Engineer: The target is an AraC effector-binding domain-containing protein from Bacillaceae, possibly just one domain of it: MMVGKISTNKGDGIRMTYTIVKRPEYRAAGLRWEGAYVEVPQLKEMIHTLRNRAHELGKSGESNMQLGLSFHVRPDGFLHYSAYEVGRDQKVPDDMIEIIIPEMTYVTAKHHRGEDIGLTYHKIDLWLKESDYKPFTDASVEYFDVLPIKHETYPPDRDESDPHFDIFIPVEKK

The starting design is a 64-residue minibinder: MEEVPKKITWHEAIREASRRSKVKLSKKAARILMEIYYELSGMEDEEEYRELFEEAMKKARKLS

Predicted structure:
């Protein structure tokens, strides 16, 4: 049985905190995956591979947050970049890629261990619907989720079978 | 795997991936698959994960 597959909320007993933040443009480096949901085990392998290579990006110590940048631009899966934020002068290995994330506004939230990931995202969607903000979208792109772009940051102690992580959803004013 | 630029902006990345997509599913079917993905994402048995998701994909195609 998958740990964290079923989450029980005690009505008002669990409170989610949602904050609107602006983040300037930043540089990240890592590895790209695109695939169907059935191929996600390969994505998990890539995420592990990048974490084991963090030192090549100048990341040392146990406080490094790994980025998971997901884009829901296909109906049967998604595009994902596993990356670390890097400084302007950080050298990037030849077999890695650089992705430039533009200055954006985000709603932030947290996913906690033992909670249902789908429910976490559903609650963010509900909160946005009552807010002055909507998910950012590129009009030239077809998206396949109501939260089409999901940025996540993974602490180094993240257990993929029962994860916890921070969430950043790019937004714009309605 | 497609040719991917060494350095890419976020906008270039999503347009490139969107252009390559050839699978046709309704947005309702796509959302159901994502919900199933989140339900199964903590599963450690990769063979069982693949089998369950292949069955989910067959059902999603029928909904489209």
């Amino acid at each position: 049985m998958m740990v964290g597959k079923i989450s029980t909320n005690k009505g008002d007993g669990i409170r989610m905190t949602y904050t609107i933040v602006k983040r300037p443009e930043y540089r990240a480096a890592g590895l790209r995956w695109e695939g169907a949901y059935v191929e996600v085990p390969q994505l998990k392998e890539m995420i592990h591979t990048l974490r084991n290579r963090a030192h090549e990006l100048g990341k040392s110590g146990e406080s490094n947050m790994q980025l998971g940048l997901s884009f829901h631009v296909r109906p049967d899966g998604f595009l994902h970049y596993s990356a670390y934020e890097v400084g302007r002068d950080q050298k990037v290995p030849d077999d890695m890629i650089e992705i430039i994330i533009p200055e954006m506004t985000y709603v932030t939230a947290k996913h906690h261990r033992g909670e249902d990931i789908g429910l976490t995202y559903h609650k963010i969607d509900l909160w946005l619907k009552e807010s002055d903000y909507k998910p950012f979208t590129d009009a030239s792109v077809e998206y396949f989720d109501v939260l089409p772009i999901k940025h996540e940051t993974y602490p180094p102690d993240r257990d993929e079978s029962d994860p916890h992580f921070d969430i950043f959803i790019p937004v714009e004013k309605k | 795997m497609e040719e991917v630029p060494k350095k890419i902006t976020w906008h270039e990345a999503i347009r490139e991936a969107s252009r390559r997509s050839k699978v046709k599913l309704s947005k309702k079917a796509a959302r159901i698959l994502m919900e199933i993905y989140y339900e199964l994402s903590g599963m450690e048995d990769e063979e069982e994960y693949r089998e369950l998701f292949e069955e989910a994909m067959k059902k999603a195609r029928k909904l489209s």

How does it sit?

Analyst: All structures and binding changes here are computed predictions, not laboratory measurements. The binder's short strand pairs with the target's backbone at E98 and I100. Its first helix sets W10 and I14 against target F71. Its second runs past target P75, F144 and I117, and its third rests Y49 and F53 on target Y37 and V38.

Engineer: What does I14L/M34F/Y49Q/F53N do?

Analyst: It brings a large predicted loss. No reliable placement emerges, so the new contacts are unknown. Removing both rings that rest on target Y37 and V38 may hurt, but all three helices change together.

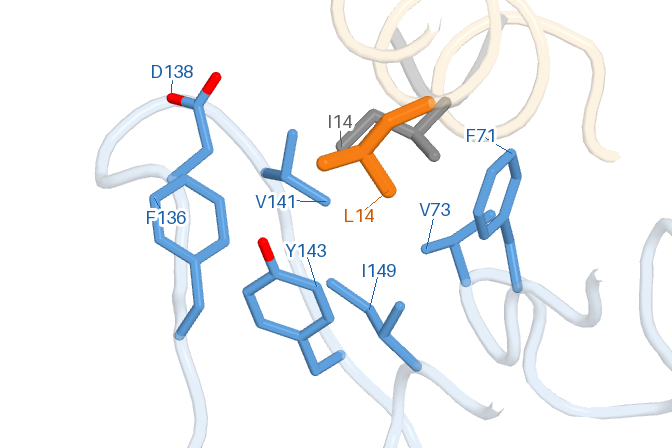
Binder I14L near target F71 and V141, with the old side chain gray, the new one orange and target residues blue. Dashes in these pictures mark polar contacts in a single prediction; the discussion ignores those that don't recur across predictions.

Engineer: And I8Y/R20I?

Analyst: That ranks lower than the start. Binder Y8 preserves the strand pairing and still touches target I99. In the first helix, I20 avoids the like charge of target R32 but gives up the salt bridge to target E34, a plausible cost.

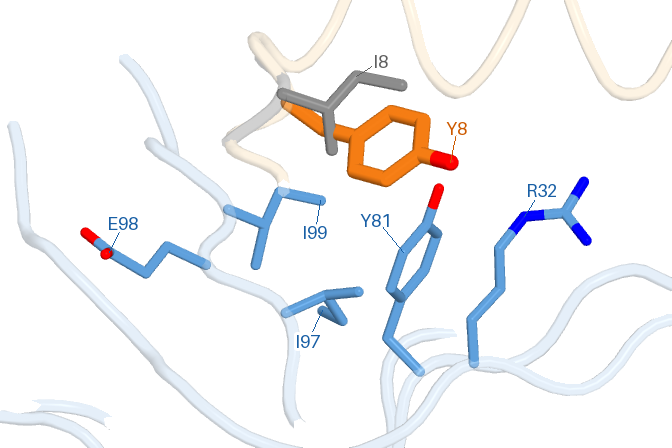
Binder I8Y beside target Y81, E98 and I99.

Engineer: How about the loop substitutions K6M/L25Y?

Analyst: Predicted binding is much weaker. Binder K6 donates hydrogen bonds to the target backbone at P93 and M96, which methionine's side chain cannot do. Binder Y25 stays on target P75 and D76, though its bulk could also contribute.

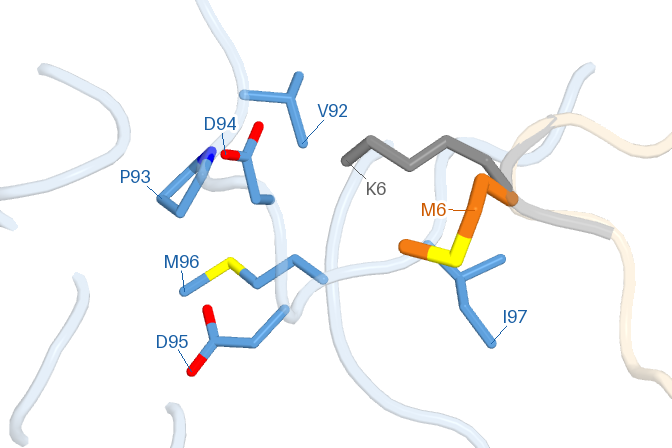
Binder K6M beside target P93, D94 and M96.

Engineer: What comes of M34R/Y37F/M43Q/E46D?

Analyst: It is computed to be unfavorable. In the second helix, R34 gains a salt bridge to target D145, and F37 keeps the tyrosine's partners. However, binder D46 no longer reaches target P41, and target K44 loses both its bond to the backbone of binder S41 and its light contact with position 43, perhaps outweighing the new bridge.

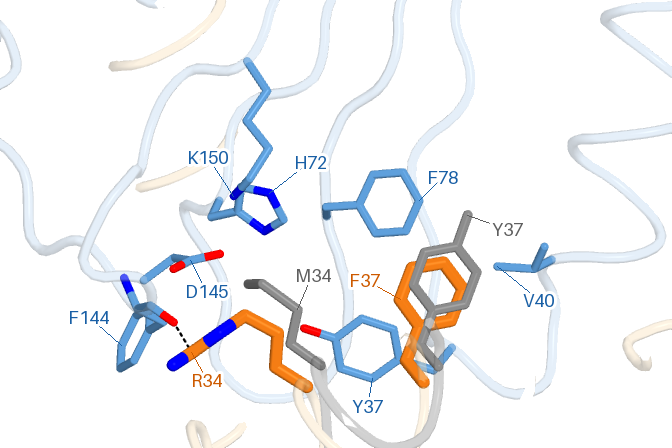
Binder M34R/Y37F among target Y37, F78, F144 and D145.

Engineer: And K6N/I14S/L25I/A30V?

Analyst: This design is far less likely to bind, by the model. The binder's small, polar S14 only grazes target F71 and V141, where isoleucine fits snugly. Its N6 bonds to target D94 instead of P93 and M96, while its I25 and V30 lose target D76 and F144, respectively. Any of these could matter.

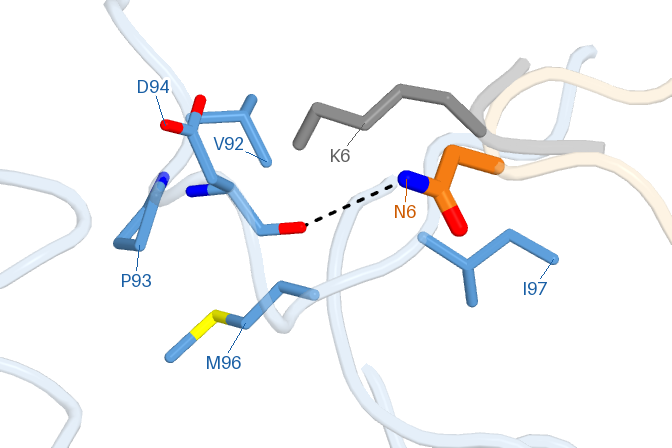
Binder K6N near target P93, D94 and M96.

Engineer: Where does L33A/E44D land?

Analyst: It ranks lower, so the start remains the current lead. A33 in the second helix still meets target Y37, presumably with less nonpolar surface, and the shorter D44 in the binder's loop loses target S161.

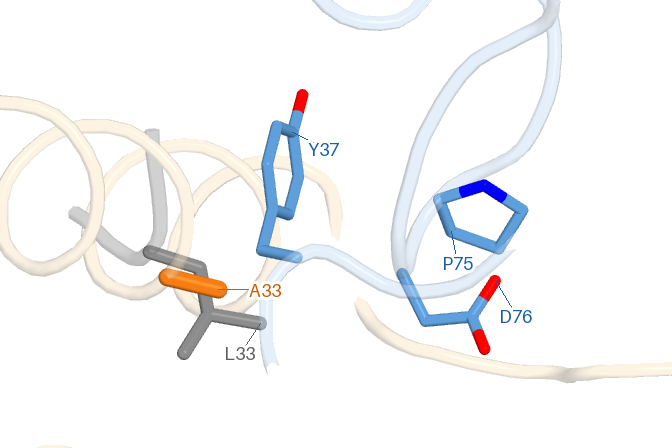
Binder L33A with target Y37, P75 and D76.

Engineer: How does R31V/Y38W compare?

Analyst: It gives a predicted loss. In the second helix, W38 covers the same target residues as tyrosine, I117, G118 and Y121, and position 31 stays peripheral. Binder Y37 slips off target F78, possibly displaced by the larger ring.

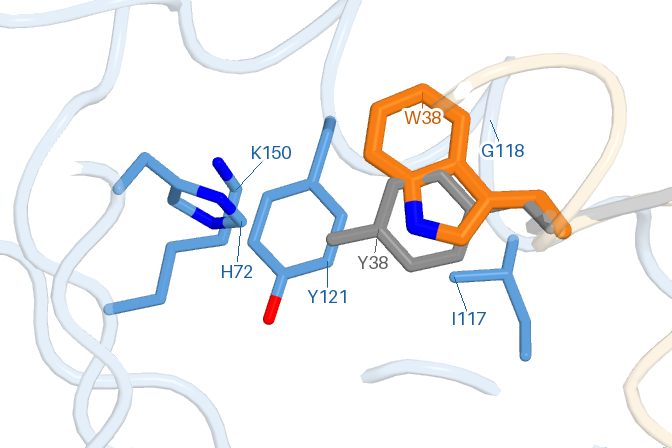
Binder Y38W against target I117, G118 and Y121.

Engineer: What about W10L/E54R?

Analyst: That is a predicted gain and becomes the current lead. Binder L10 keeps target F71, P102 and M104 but sheds the tryptophan's other side-chain contacts. Meanwhile, binder I14 gains target Y143 and I149, and binder E16 pairs with target R32, so the smaller residue may let the first helix settle better. R54, in the third helix, only brushes target V38, though its effect cannot be separated.

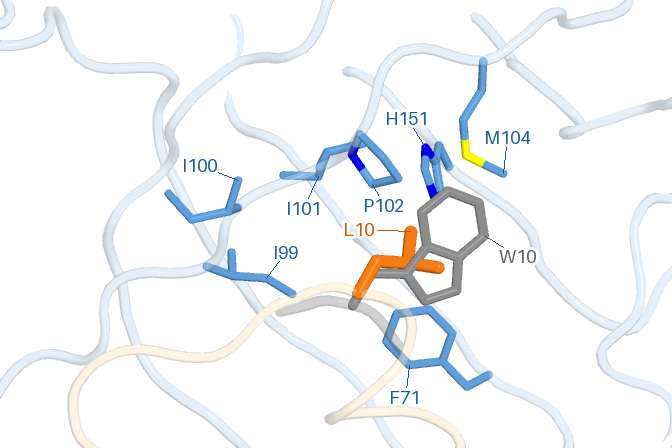
Binder W10L among target F71, P102 and M104.

Engineer: With W10L/E54R carried forward, what does Y49E/R54Q do?

Analyst: It ranks far lower. Binder Y49 lies across target Y37, V38, V40 and P41 and bonds to the backbone there. E49 trades all that for a salt bridge to target K44, apparently a poor exchange on this nonpolar patch. Binder position 54 remains marginal.

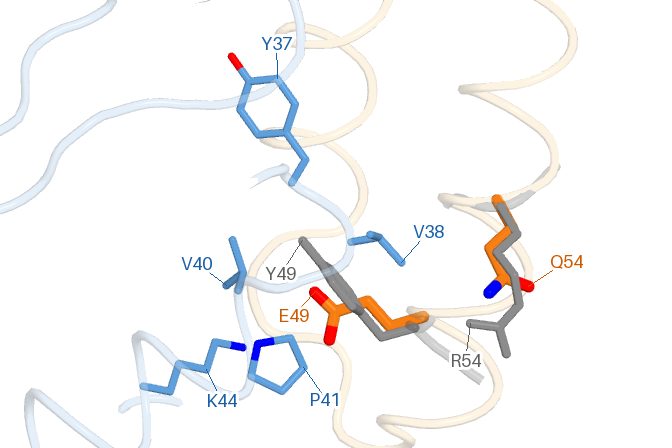
Binder Y49E/R54Q near target Y37, V38, P41 and K44.

Engineer: And L33Y/S41T, in the second helix?

Analyst: Predicted binding is weaker. Binder Y33 adds target D76, and T41 retains the backbone bond to target K44. Yet binder M57 leaves D76 and binder Y49 loses packing against target Y37, suggesting that the new ring nudges the third helix.

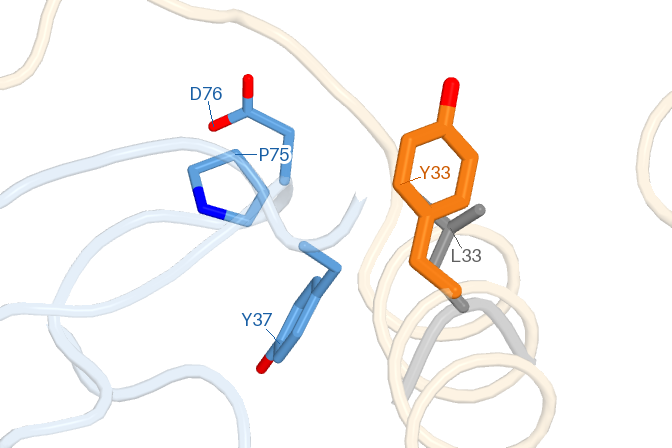
Binder L33Y beside target Y37, P75 and D76.

Engineer: How does I8Q/S41F fare?

Analyst: It is computed to be favorable and becomes the current lead. On the binder's strand, Q8 exchanges nonpolar packing for a hydrogen bond to target Y81, with the pairing intact. Binder F41 keeps its backbone bond and spreads its ring over target K44, I117, E160 and P163. Either substitution could supply the gain.

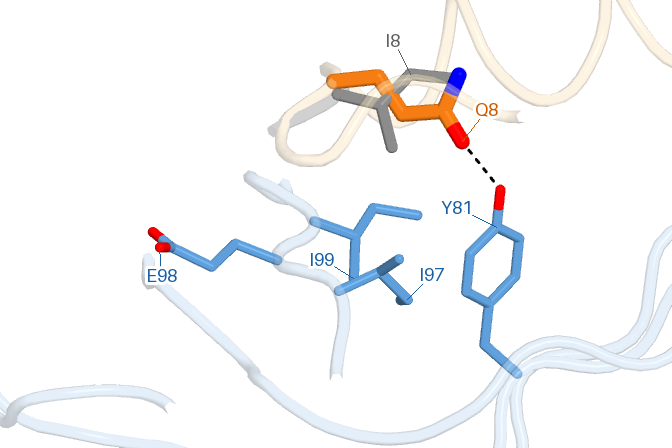
Binder I8Q beside target Y81, E98 and I99.

Engineer: What about L25Y/L33W?

Analyst: The predicted loss is large. Binder W33 extends onto target P75 and D76, while binder Y25 and M57 both lose D76, and Y49 again loses packing against target Y37. Crowding around this target loop is a reasonable inference.

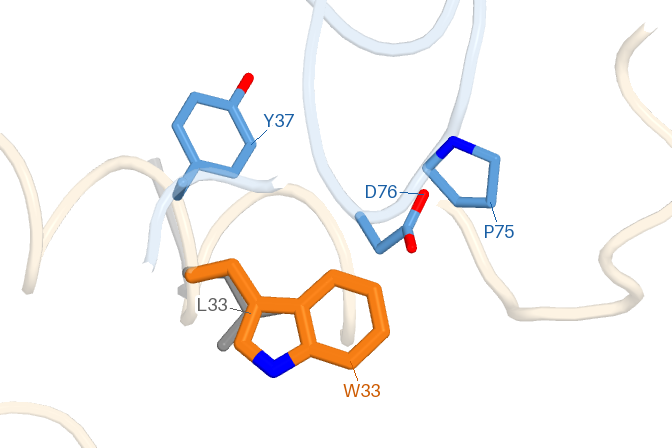
Binder L33W with target Y37, P75 and D76.

Engineer: And A17S/F53A?

Analyst: It is less likely to bind, by the model. S17 in the first helix adds a hydrogen bond to target E34, but A53 in the third falls short of target Y37. The lost packing may count for more.

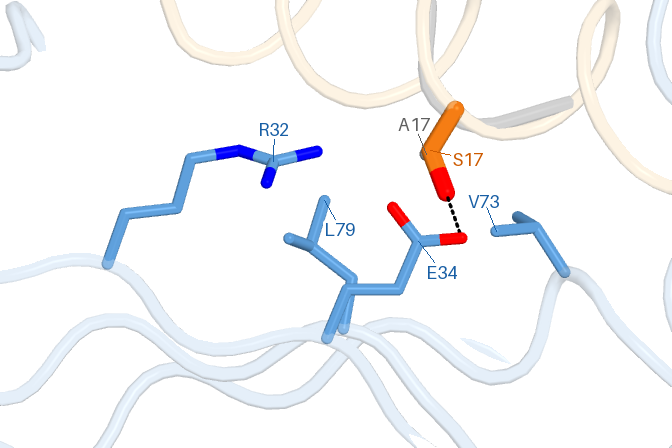
Binder A17S near target E34 and L79.

Engineer: What happens with K7V/S21N/M34R/F53M?

Analyst: It ranks higher and becomes the current lead. Binder R34 leaves target H72, forms a salt bridge with target D145 and bonds to the backbone of F144, despite the nearby positive K150. N21, in a binder loop, settles against target R74, while binder V7 and M53 keep their predecessors' partners. M34R also appears in an earlier, lower-ranking design, so its companions evidently matter.

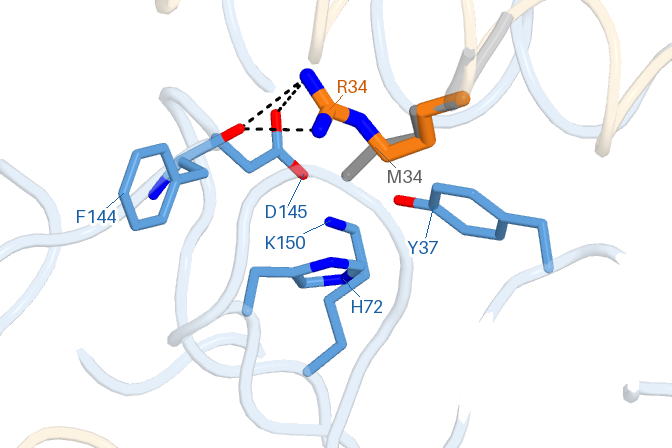
Binder M34R among target F144, D145 and K150.

Engineer: How about S18V/A30I?

Analyst: Predicted binding weakens. In the first helix, position 18 shifts from target V141 to V73, and I14 loses target Y143. Binder I30 still meets target P75 and F144. Added bulk may shift the helices, but the contacts give no clear cause.

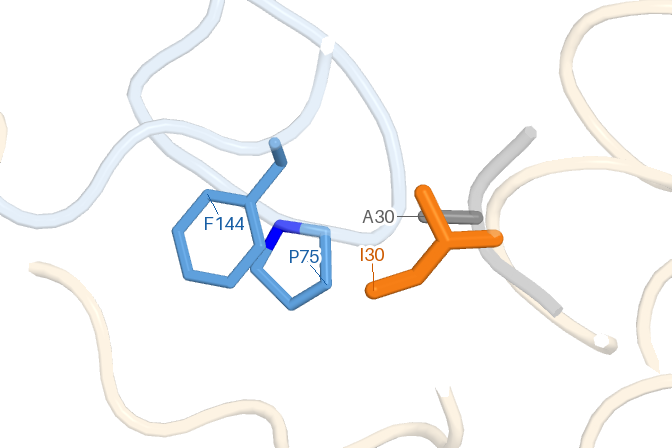
Binder A30I against target P75 and F144.

Engineer: And I14L/N21S/L33K/Y37H?

Analyst: That ranks far lower, with no dependable placement to inspect. Binder K33 and H37 put more polar groups where the current lead touches target Y37. Both designs containing I14L lack a reliable placement, though neither isolates it.

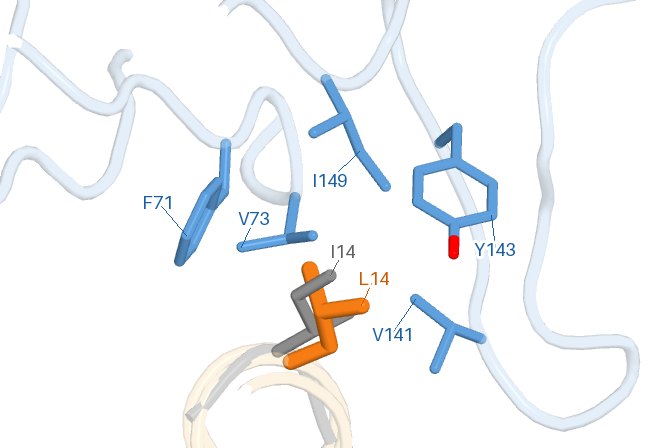
Binder I14L near target F71, V141, Y143 and I149.

Engineer: Which design is best overall?

Analyst: The one carrying K7V/I8Q/W10L/S21N/M34R/S41F/F53M/E54R, which ranks far higher than the start and has a confidently predicted interface: MEEVPKVQTLHEAIREASRRNKVKLSKKAARILREIYYELFGMEDEEEYRELMREAMKKARKLS

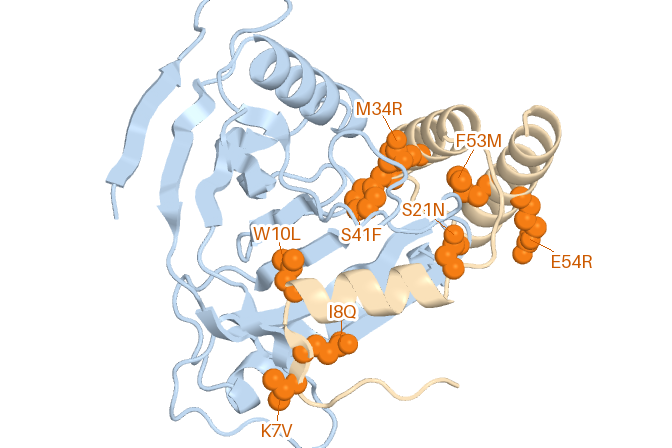
The final complex, with the target pale blue, the binder pale orange and side chains that differ from the start as orange spheres.

Engineer: What does this target want from a binder?

Analyst: Since the substitutions come in groups, single-position preferences are inferences. The predictions favor a strand paired with target E98 and I100, supported by hydrogen bonds from binder K6 and Q8. They favor the binder's aliphatic L10 and I14 against target F71, and binder R20 and R34 opposite target E34 and D145. Binder Y38 and F41 supply rings around target I117, while binder Y37, Y49 and a sizable nonpolar residue at 53 cover the patch around target Y37.

They disfavor designs that enlarge binder positions 25, 30 or 33 near target P75, shrink binder L33, replace K6 or I14, or exchange Y49 for a polar side chain without a ring.